Q: What is the starting design, and how does it sit on its target?

The target, a bacterial TIGR02757 family protein: MELKAVLDNLYASRSPRHLANDPLSFCHRYASPADREIAGLLASCLAYGNVKIILRNLATVFGAVGPSPRRFVEEFEPEAGMRLFAGFKHRFNDGRDLCALFLAARTMIEEADTIGDFFLGCHDPEAEDITPSLTEFSSAILAFDYSPVFGTAAIPADSAFPFFFPSPASGSACKRLCMFLRWMVRADDGIDLGLWKEISPAQLVIPVDTHIHRIARNLGLTARRQADWRTAREITAALRRLDPDDPVKYDFSLCHLGISEGCDGTVTPLCEACPVVKCCAGELS

The starting design, a 91-residue minibinder: SRYILLSGKQLAEFKDALAAGDRKLAKEHLEELKEMKKDFIEEVGAARQVVAESDDPSLSDEEKERRMQAFQDTMDTLETMYQYAKQLYNS

Predicted structure:
């Protein structure tokens, strides 16, 4: 069976019910594009660790943010935010890091009106993929003045804020930023939002974590054993041969295949019902 | 380095939970330290690969070696912190 046909069938089976266990659900709570892109930045940045804890902590953050993430960011005051989020902790990010993220969002919308327009200012539409654009975006954000939050010119060495904005230049797979870009750029298909219409989905790079990496190897999309930026680009190039205009369209469905907790990349009885079994090599060791 | 400082903060939370007798919370912090170690080692490994493959003329062979040693020192420290915490938990 041809891999494209299998993956297209998987994509067609995508369901909004899978949003209930996906941080992207927090974007779908709002109607306005201006609110949705702020929600997307917050939700994607915290989307690491155990999914139930991610959703719980996001619910706390969005409860404090209120009915308009855009207005909250426009009105954000670092001193008040530091009091509001004084007890916040998610993995190694604390309330200072969250306030720095709000300040970063405020700075972007003050400069460019939207995060999307700020990203567009970093974007090279002629590049092979998003690599130079994402590198510039991450670098520009980390260069903002965060002294209103941290009290110092440099971001403190004991802050995890910089981990919200990794760079392809470091070799990082940049999973959370790639996921954010997928949400913003891919046309609205009931899952992704299609908010940033001036950036082509053809340039996106698939968000890669350990799970997607294992599935991609089993489907023959990469032989590389490292889940780094180079591997993310290689997987994306393989998918681009199947759909040159929208290579990352398959990500959500592949993610939720793995999130069902049935597939760890090895051959099991669950493989009999797996939608991709006929293309899957399965790891025996 | 940032990885070491963040892991040190997590280790302190683990030790506080253990001293308070809250073994369930201490186990949660130990698992978090394990996951932080795994994540940081993968990021450091990716950074090592970028440095090793760089053709940047401003990056001498001696500077590449110095950075490779600093990466290795960080990975060793993170492993040591995790093994120390695991030993405390199991004692």
């Amino acid at each position: 069976m041809e891999l494209k046909a299998v993956l297209d069938n998987l994509y067609a089976s995508r369901s909004p019910r899978h949003l209930a266990n996906d941080p992207l659900s927090f974007c779908h709570r709002y109607a306005s594009p201006a609110d949705r892109e702020i929600a997307g930045l917050l939700a994607s940045c915290l989307a690491y660790g155990n999914v139930k804890i991610i959703l719980r902590n996001l619910a706390t953050v969005f409860g404090a943010v209120g009915p308009s993430p855009r207005r909250f960011v426009e009105e954000f005051e670092p001193e008040a935010g530091m009091r509001l989020f004084a007890g916040f902790k998610h993995r190694f990010n604390d309330g200072r890091d969250l306030c720095a993220l709000f300040l970063a969002a405020r700075t972007m919308i003050e400069e460019a009106d939207t995060i999307g327009d700020f990203f567009l200012g970093c974007h090279d539409p002629e590049a092979e993929d998003i690599t130079p654009s994402l590198t510039e975006f991450s670098s520009a954000i980390l260069a903002f003045d965060y002294s209103p939050v941290f009290g110092t010119a440099a971001i403190p060495a004991d802050s995890a804020f910089p981990f919200f904005f990794p760079s392809p230049a470091s070799g990082s797979a940049c999973k959370r930023l790639c996921m954010f870009l997928r949400w913003m750029v891919r046309a609205d298909d009931g899952i992704d939002l299609g908010l940033w219409k001036e950036i082509s989905p053809a340039q996106l790079v698939i968000p890669v974590d350990t799970h997607i990496h294992r599935i991609a190897r089993n489907l023959g999309l990469t032989a590389r054993r490292q889940a780094d930026w180079r591997t993310a680009r290689e997987i994306t190039a393989a998918l681009r041969r199947l759909d040159p205009d929208d290579p990352v369209k398959y990500d959500f469905s592949l993610c939720h295949l793995g999130i069902s907790e049935g597939c760890d990349g090895t051959v099991t009885p669950l493989c009999e019902a797996c939608p991709v079994v006929k293309c899957c090599a399965g790891e025996l060791s | 380095s940032r990885y070491i400082l963040l892991s040190g903060k997590q280790l302190a939370e683990f030790k506080d939970a253990l001293a308070a007798g809250d073994r369930k919370l201490a186990k949660e912090h130990l698992e978090e330290l394990k996951e932080m170690k795994k994540d940081f080692i993968e990021e450091v490994g990716a950074a090592r690969q970028v440095v090793a493959e760089s053709d940047d003329p401003s990056l001498s062979d001696e500077e590449k070696e110095r950075r490779m040693q600093a990466f290795q020192d960080t990975m060793d420290t993170l492993e040591t912190m995790y093994q120390y915490a695991k030993q405390l938990y199991n004692s």

A: All structures and binding effects here are computed, not measured. The binder presents its first two helices. On helix 1, Arg2, Tyr3, Leu5 and Leu6 cover the target's stretch from Pro156 to Phe163. Helix 2 runs from the target's Arg91 and Phe92, past Gly171 and Ser172, to Arg230. Each mutant is compared with the reference, the best design so far.

Q: The binder's Glu42, on helix 2, grazes the target's Thr210. Would Glu42His help or hurt the interaction?

A: Hurt, by prediction. Histidine also only grazes Thr210, so the contacts leave the decline unexplained.

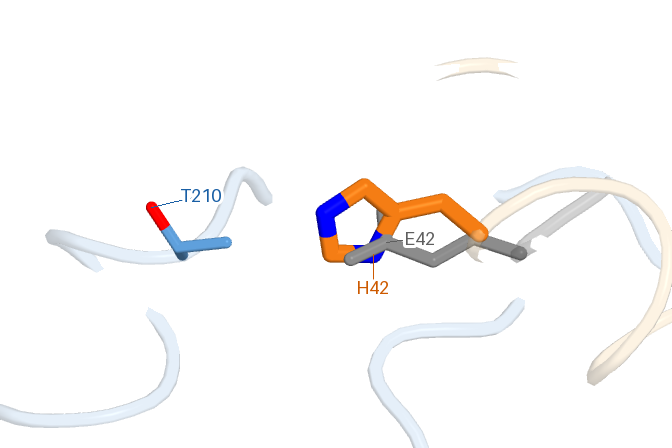
Glu42His beside the target's Thr210, with the old side chain gray, the new one orange and target residues blue. In every panel, a dashed line is a polar contact in that particular model; the text goes by what most predictions agree on, which may be fewer bonds.

Q: The binder's Tyr89, on helix 3, has no steady target contact. Weaker or stronger with Tyr89Phe?

A: Stronger, the model predicts, and this becomes the reference. Phenylalanine makes no steady contact either, so any benefit of removing the hydroxyl is presumably indirect.

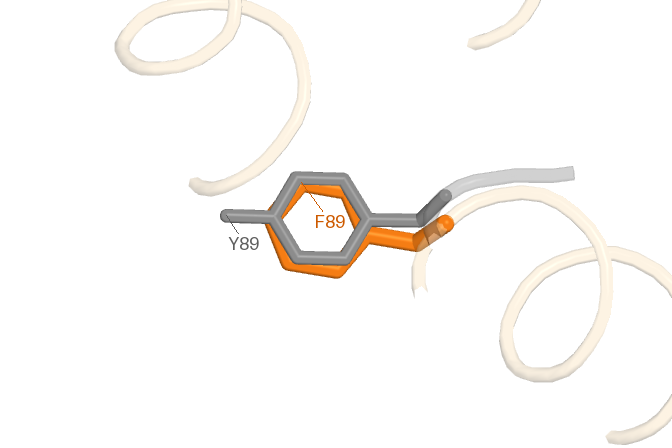
Tyr89Phe, with no target residue close enough to draw.

Q: The binder's Ala46, on helix 2, rests against the target's Gly171. Is my colleague right that Ala46His binds more poorly?

A: Yes, predicted binding is far poorer. Histidine hydrogen-bonds to the backbone of the target's Ala227 and touches Asp228, but the binder's Phe40 loses the target's Phe92 and Phe163. The bulky ring may pry the helix out of position.

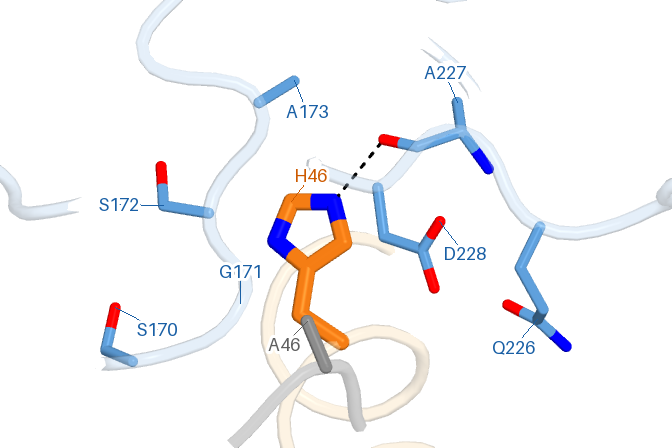
Ala46His among the target's Ser170 to Ala173 and Gln226 to Asp228.

Q: In what direction would Ala46Glu, at that same contact with Gly171, move binding?

A: Sharply downward in the prediction, with no reliable bound arrangement. Both larger residues fare badly, suggesting limited room, and the target's Asp228 may also repel glutamate.

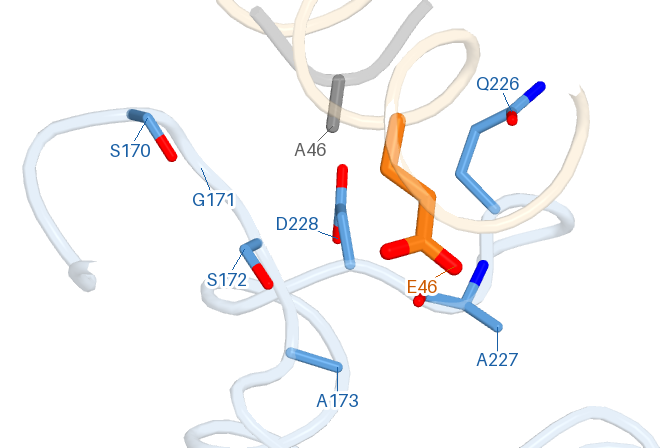
Ala46Glu near the target's Gly171, Ala227 and Asp228.

Q: The binder's Arg2 hydrogen-bonds to the backbone of the target's Pro156 and Ser159 and lies against Ala157, Pro162 and Phe163. Explain what Arg2Ser does.

A: It severely impairs predicted binding, leaving the binder's placement uncertain. Serine is probably too short to replace either arginine's hydrogen bonds or its packing.

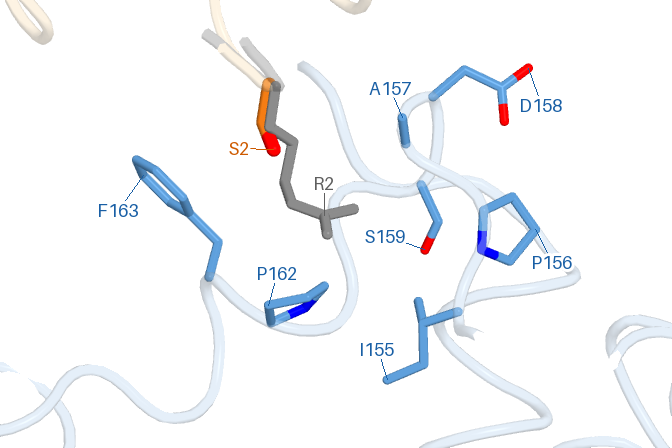
Arg2Ser beside the target's Ile155 to Ser159, Pro162 and Phe163.

Q: The binder's Glu53, on helix 2, forms a salt bridge with the target's Arg230. Would Glu53Ile help or hurt?

A: It is predicted to hurt badly, and no convincing complex emerges. Isoleucine cannot pair with arginine, so the edit likely removes an electrostatic anchor.

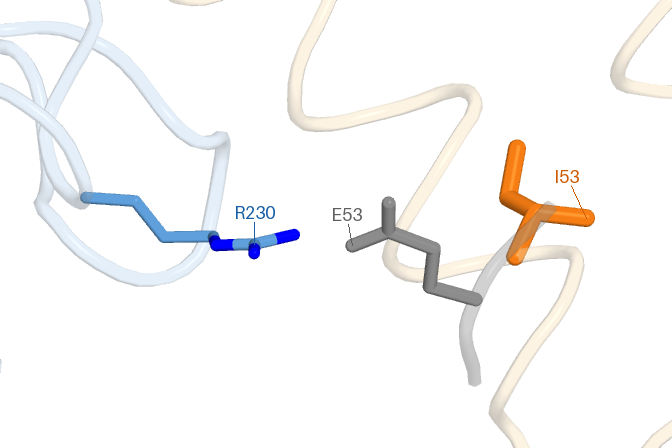
Glu53Ile, laid onto the reference's pose, beside the target's Arg230.

Q: The binder's Tyr3 touches the target's Phe163, while its Glu32, on helix 2, packs and forms a salt bridge with the target's Arg91. Weaker or stronger with Tyr3Trp and Glu32Thr together?

A: Weaker, as modelled. Both new residues keep their packing partners, but the salt bridge goes. Despite new contacts along helix 1, the binder's Phe40 again loses both target phenylalanines. Neither edit can be blamed individually.

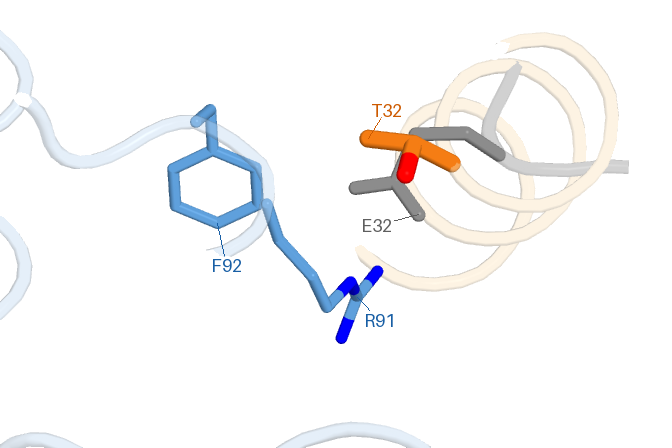
Glu32Thr near the target's Arg91 and Phe92.

Q: In the reference, the binder's Asp39, on helix 2, only brushes the target's Arg91. Does Asp39Val bind more poorly, as my colleague thinks?

A: No, it is predicted to bind more strongly and is carried forward. Valine lightly touches the target's Phe92, and the binder's Leu6 gains the target's Ser159. A nonpolar side chain plausibly suits that aromatic neighbor better than a carboxylate.

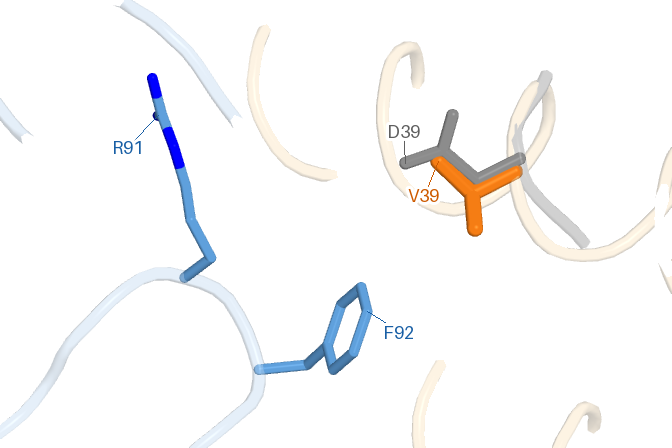
Asp39Val near the target's Arg91 and Phe92.

Q: Which way would Glu32Ile move binding, given glutamate's packing and salt bridge with the target's Arg91?

A: Predicted binding stays about level, so the reference stands. Isoleucine still lies against Arg91, suggesting that nonpolar contact can substitute for the charge pair.

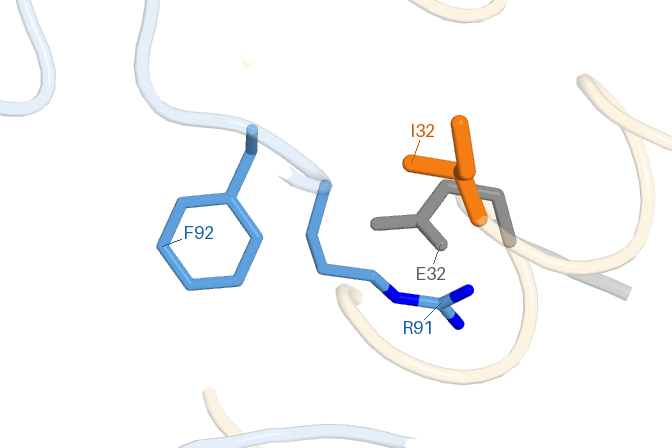
Glu32Ile beside the target's Arg91 and Phe92.

Q: The binder's Val50, on helix 2, skims the target's Ala169, Ser170 and Gly171. Explain what Val50Asn does.

A: It enhances predicted binding and joins the reference. Asparagine hydrogen-bonds to Ala169's backbone and settles against Ser170 and Gly171; its amide probably suits exposed backbone as valine cannot. Other contacts rearrange: the binder's Val39 and Gln49 pack against the target's Phe92 and Gln226 respectively, and its Ala46 trades Gly171 for Asp228.

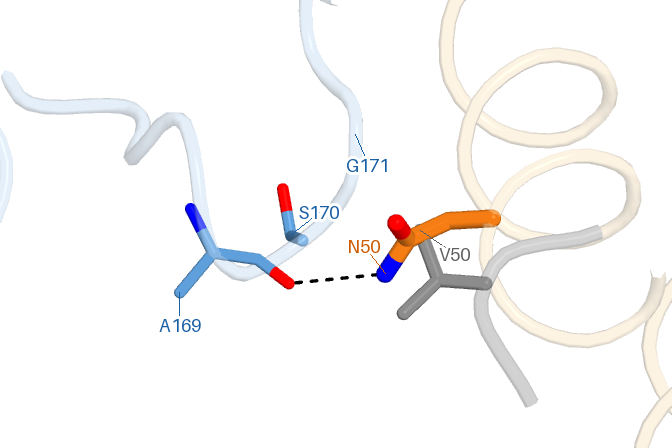
Val50Asn against the target's Ala169, Ser170 and Gly171.

Q: The binder's Glu32 still pairs with the target's Arg91. Would Glu32Arg help or hurt?

A: Hurt greatly, according to the model, which finds no dependable pose. Since uncharged isoleucine is tolerated, repulsion from the target's Arg91 and Lys89 is a likelier cause than the missing salt bridge.

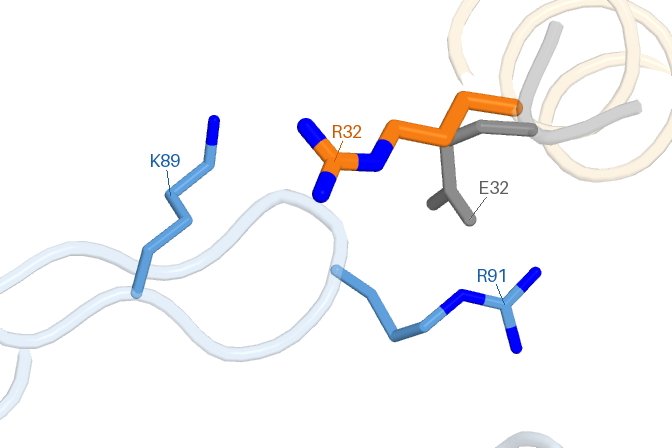
Glu32Arg, laid onto the reference's pose, near the target's Lys89 and Arg91.

Q: The binder's Glu42 now lightly touches the target's Thr210, Gln226 and Ala227. Weaker or stronger with Glu42His on this reference?

A: Neither, by prediction, and it is not kept. Histidine packs against Ala227 and hydrogen-bonds to its backbone, but the binder's Glu35 and Ala46 lose contacts, perhaps cancelling the gain. An edit's effect can depend on the surrounding design.

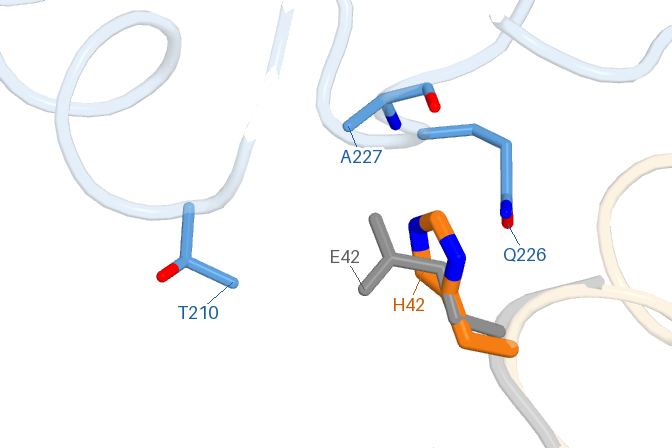
Glu42His near the target's Thr210, Gln226 and Ala227.

Q: The binder's Lys9, on helix 1, lies near the target's like-charged Arg96. My colleague expects Lys9Gln to bind more poorly. Is that so?

A: Yes, far more poorly in the prediction. Glutamine holds no steady contact, the binder shifts, and its Arg2 loses the target's Ala157 and Phe163. Lysine may help position the helix through attraction to the target's nearby Asp158, outweighing any repulsion.

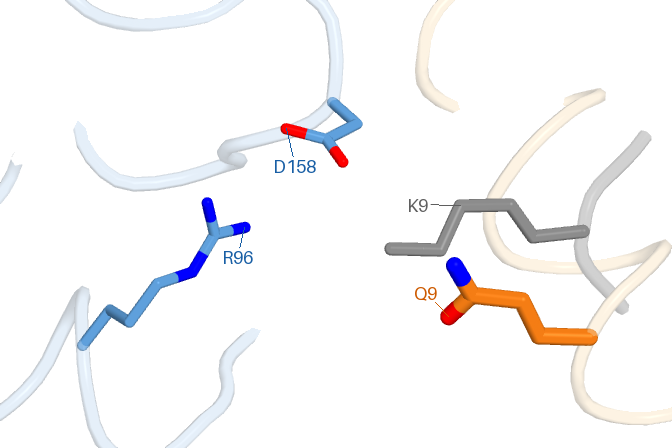
Lys9Gln near the target's Arg96 and Asp158.

Q: The binder's Leu5 touches the target's Ala157, and its Glu35, on helix 2, touches the target's Arg91. In what direction would Leu5Thr with Glu35Phe move binding?

A: Upward, the model predicts, and both enter the reference. Threonine contacts Ala157 and Asp158, while phenylalanine nestles against the target's Tyr48, Gly49, Arg91 and Phe92. The ring plausibly fills an aromatic patch, though the paired edits cannot be credited separately.

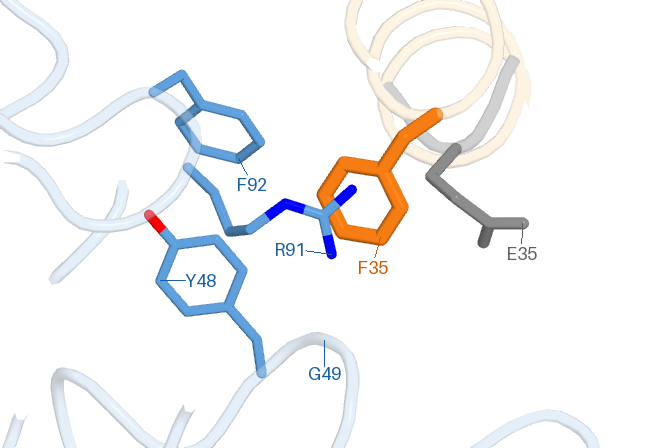
Glu35Phe among the target's Tyr48, Gly49, Arg91 and Phe92.

Q: The binder's Glu43, on helix 2, hydrogen-bonds to the target's Ser172. Explain what Glu43Ala does.

A: It greatly impairs predicted binding. Alanine makes no steady contact, and the binder's Leu6 and Glu53 also lose interactions, suggesting that the hydrogen bond steadies the wider interface.

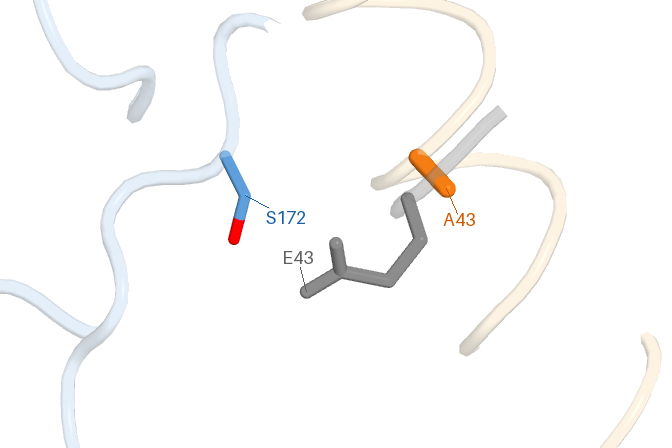
Glu43Ala beside the target's Ser172.

Q: Which design comes out best?

A: The one carrying Leu5Thr, Glu35Phe, Asp39Val, Val50Asn and Tyr89Phe. Its interface is confidently modelled, and its predicted binding far exceeds the starting design's.

Its sequence: SRYITLSGKQLAEFKDALAAGDRKLAKEHLEELKFMKKVFIEEVGAARQNVAESDDPSLSDEEKERRMQAFQDTMDTLETMYQYAKQLFNS

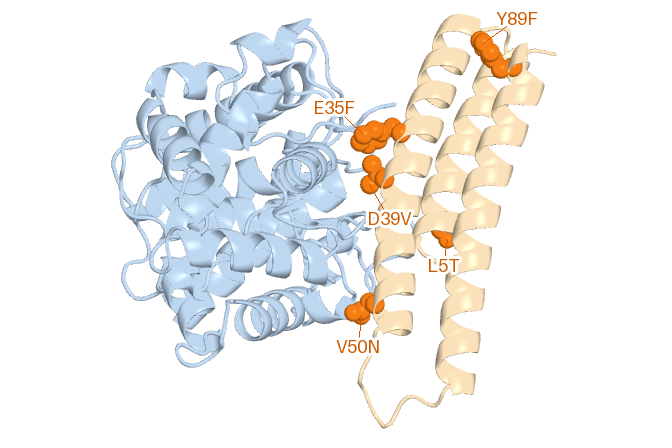
The final complex, with the target pale blue, the binder pale orange and side chains that differ from the start as orange spheres.

Q: What does this target want from a binder?

A: On the binder's helix 1, the predictions favor Arg2 gripping the target's backbone at Pro156 and Ser159, Tyr3 and Leu6 covering Phe163, and Lys9, which in the final design forms a salt bridge with Asp158.

On helix 2, they favor nonpolar side chains around the target's Phe92: Met36, Val39, Phe40 and probably Phe35, tested only alongside Thr5. Further along, they favor polar partners: Glu43 for the target's Ser172, Asn50 for Ala169's backbone, and Glu53 for Arg224 and Arg230. Position 32 accepts glutamate or isoleucine.

They disfavor positive charge at binder position 32, bulk at 46, and giving up the charged side chains at 2, 9, 43 and 53.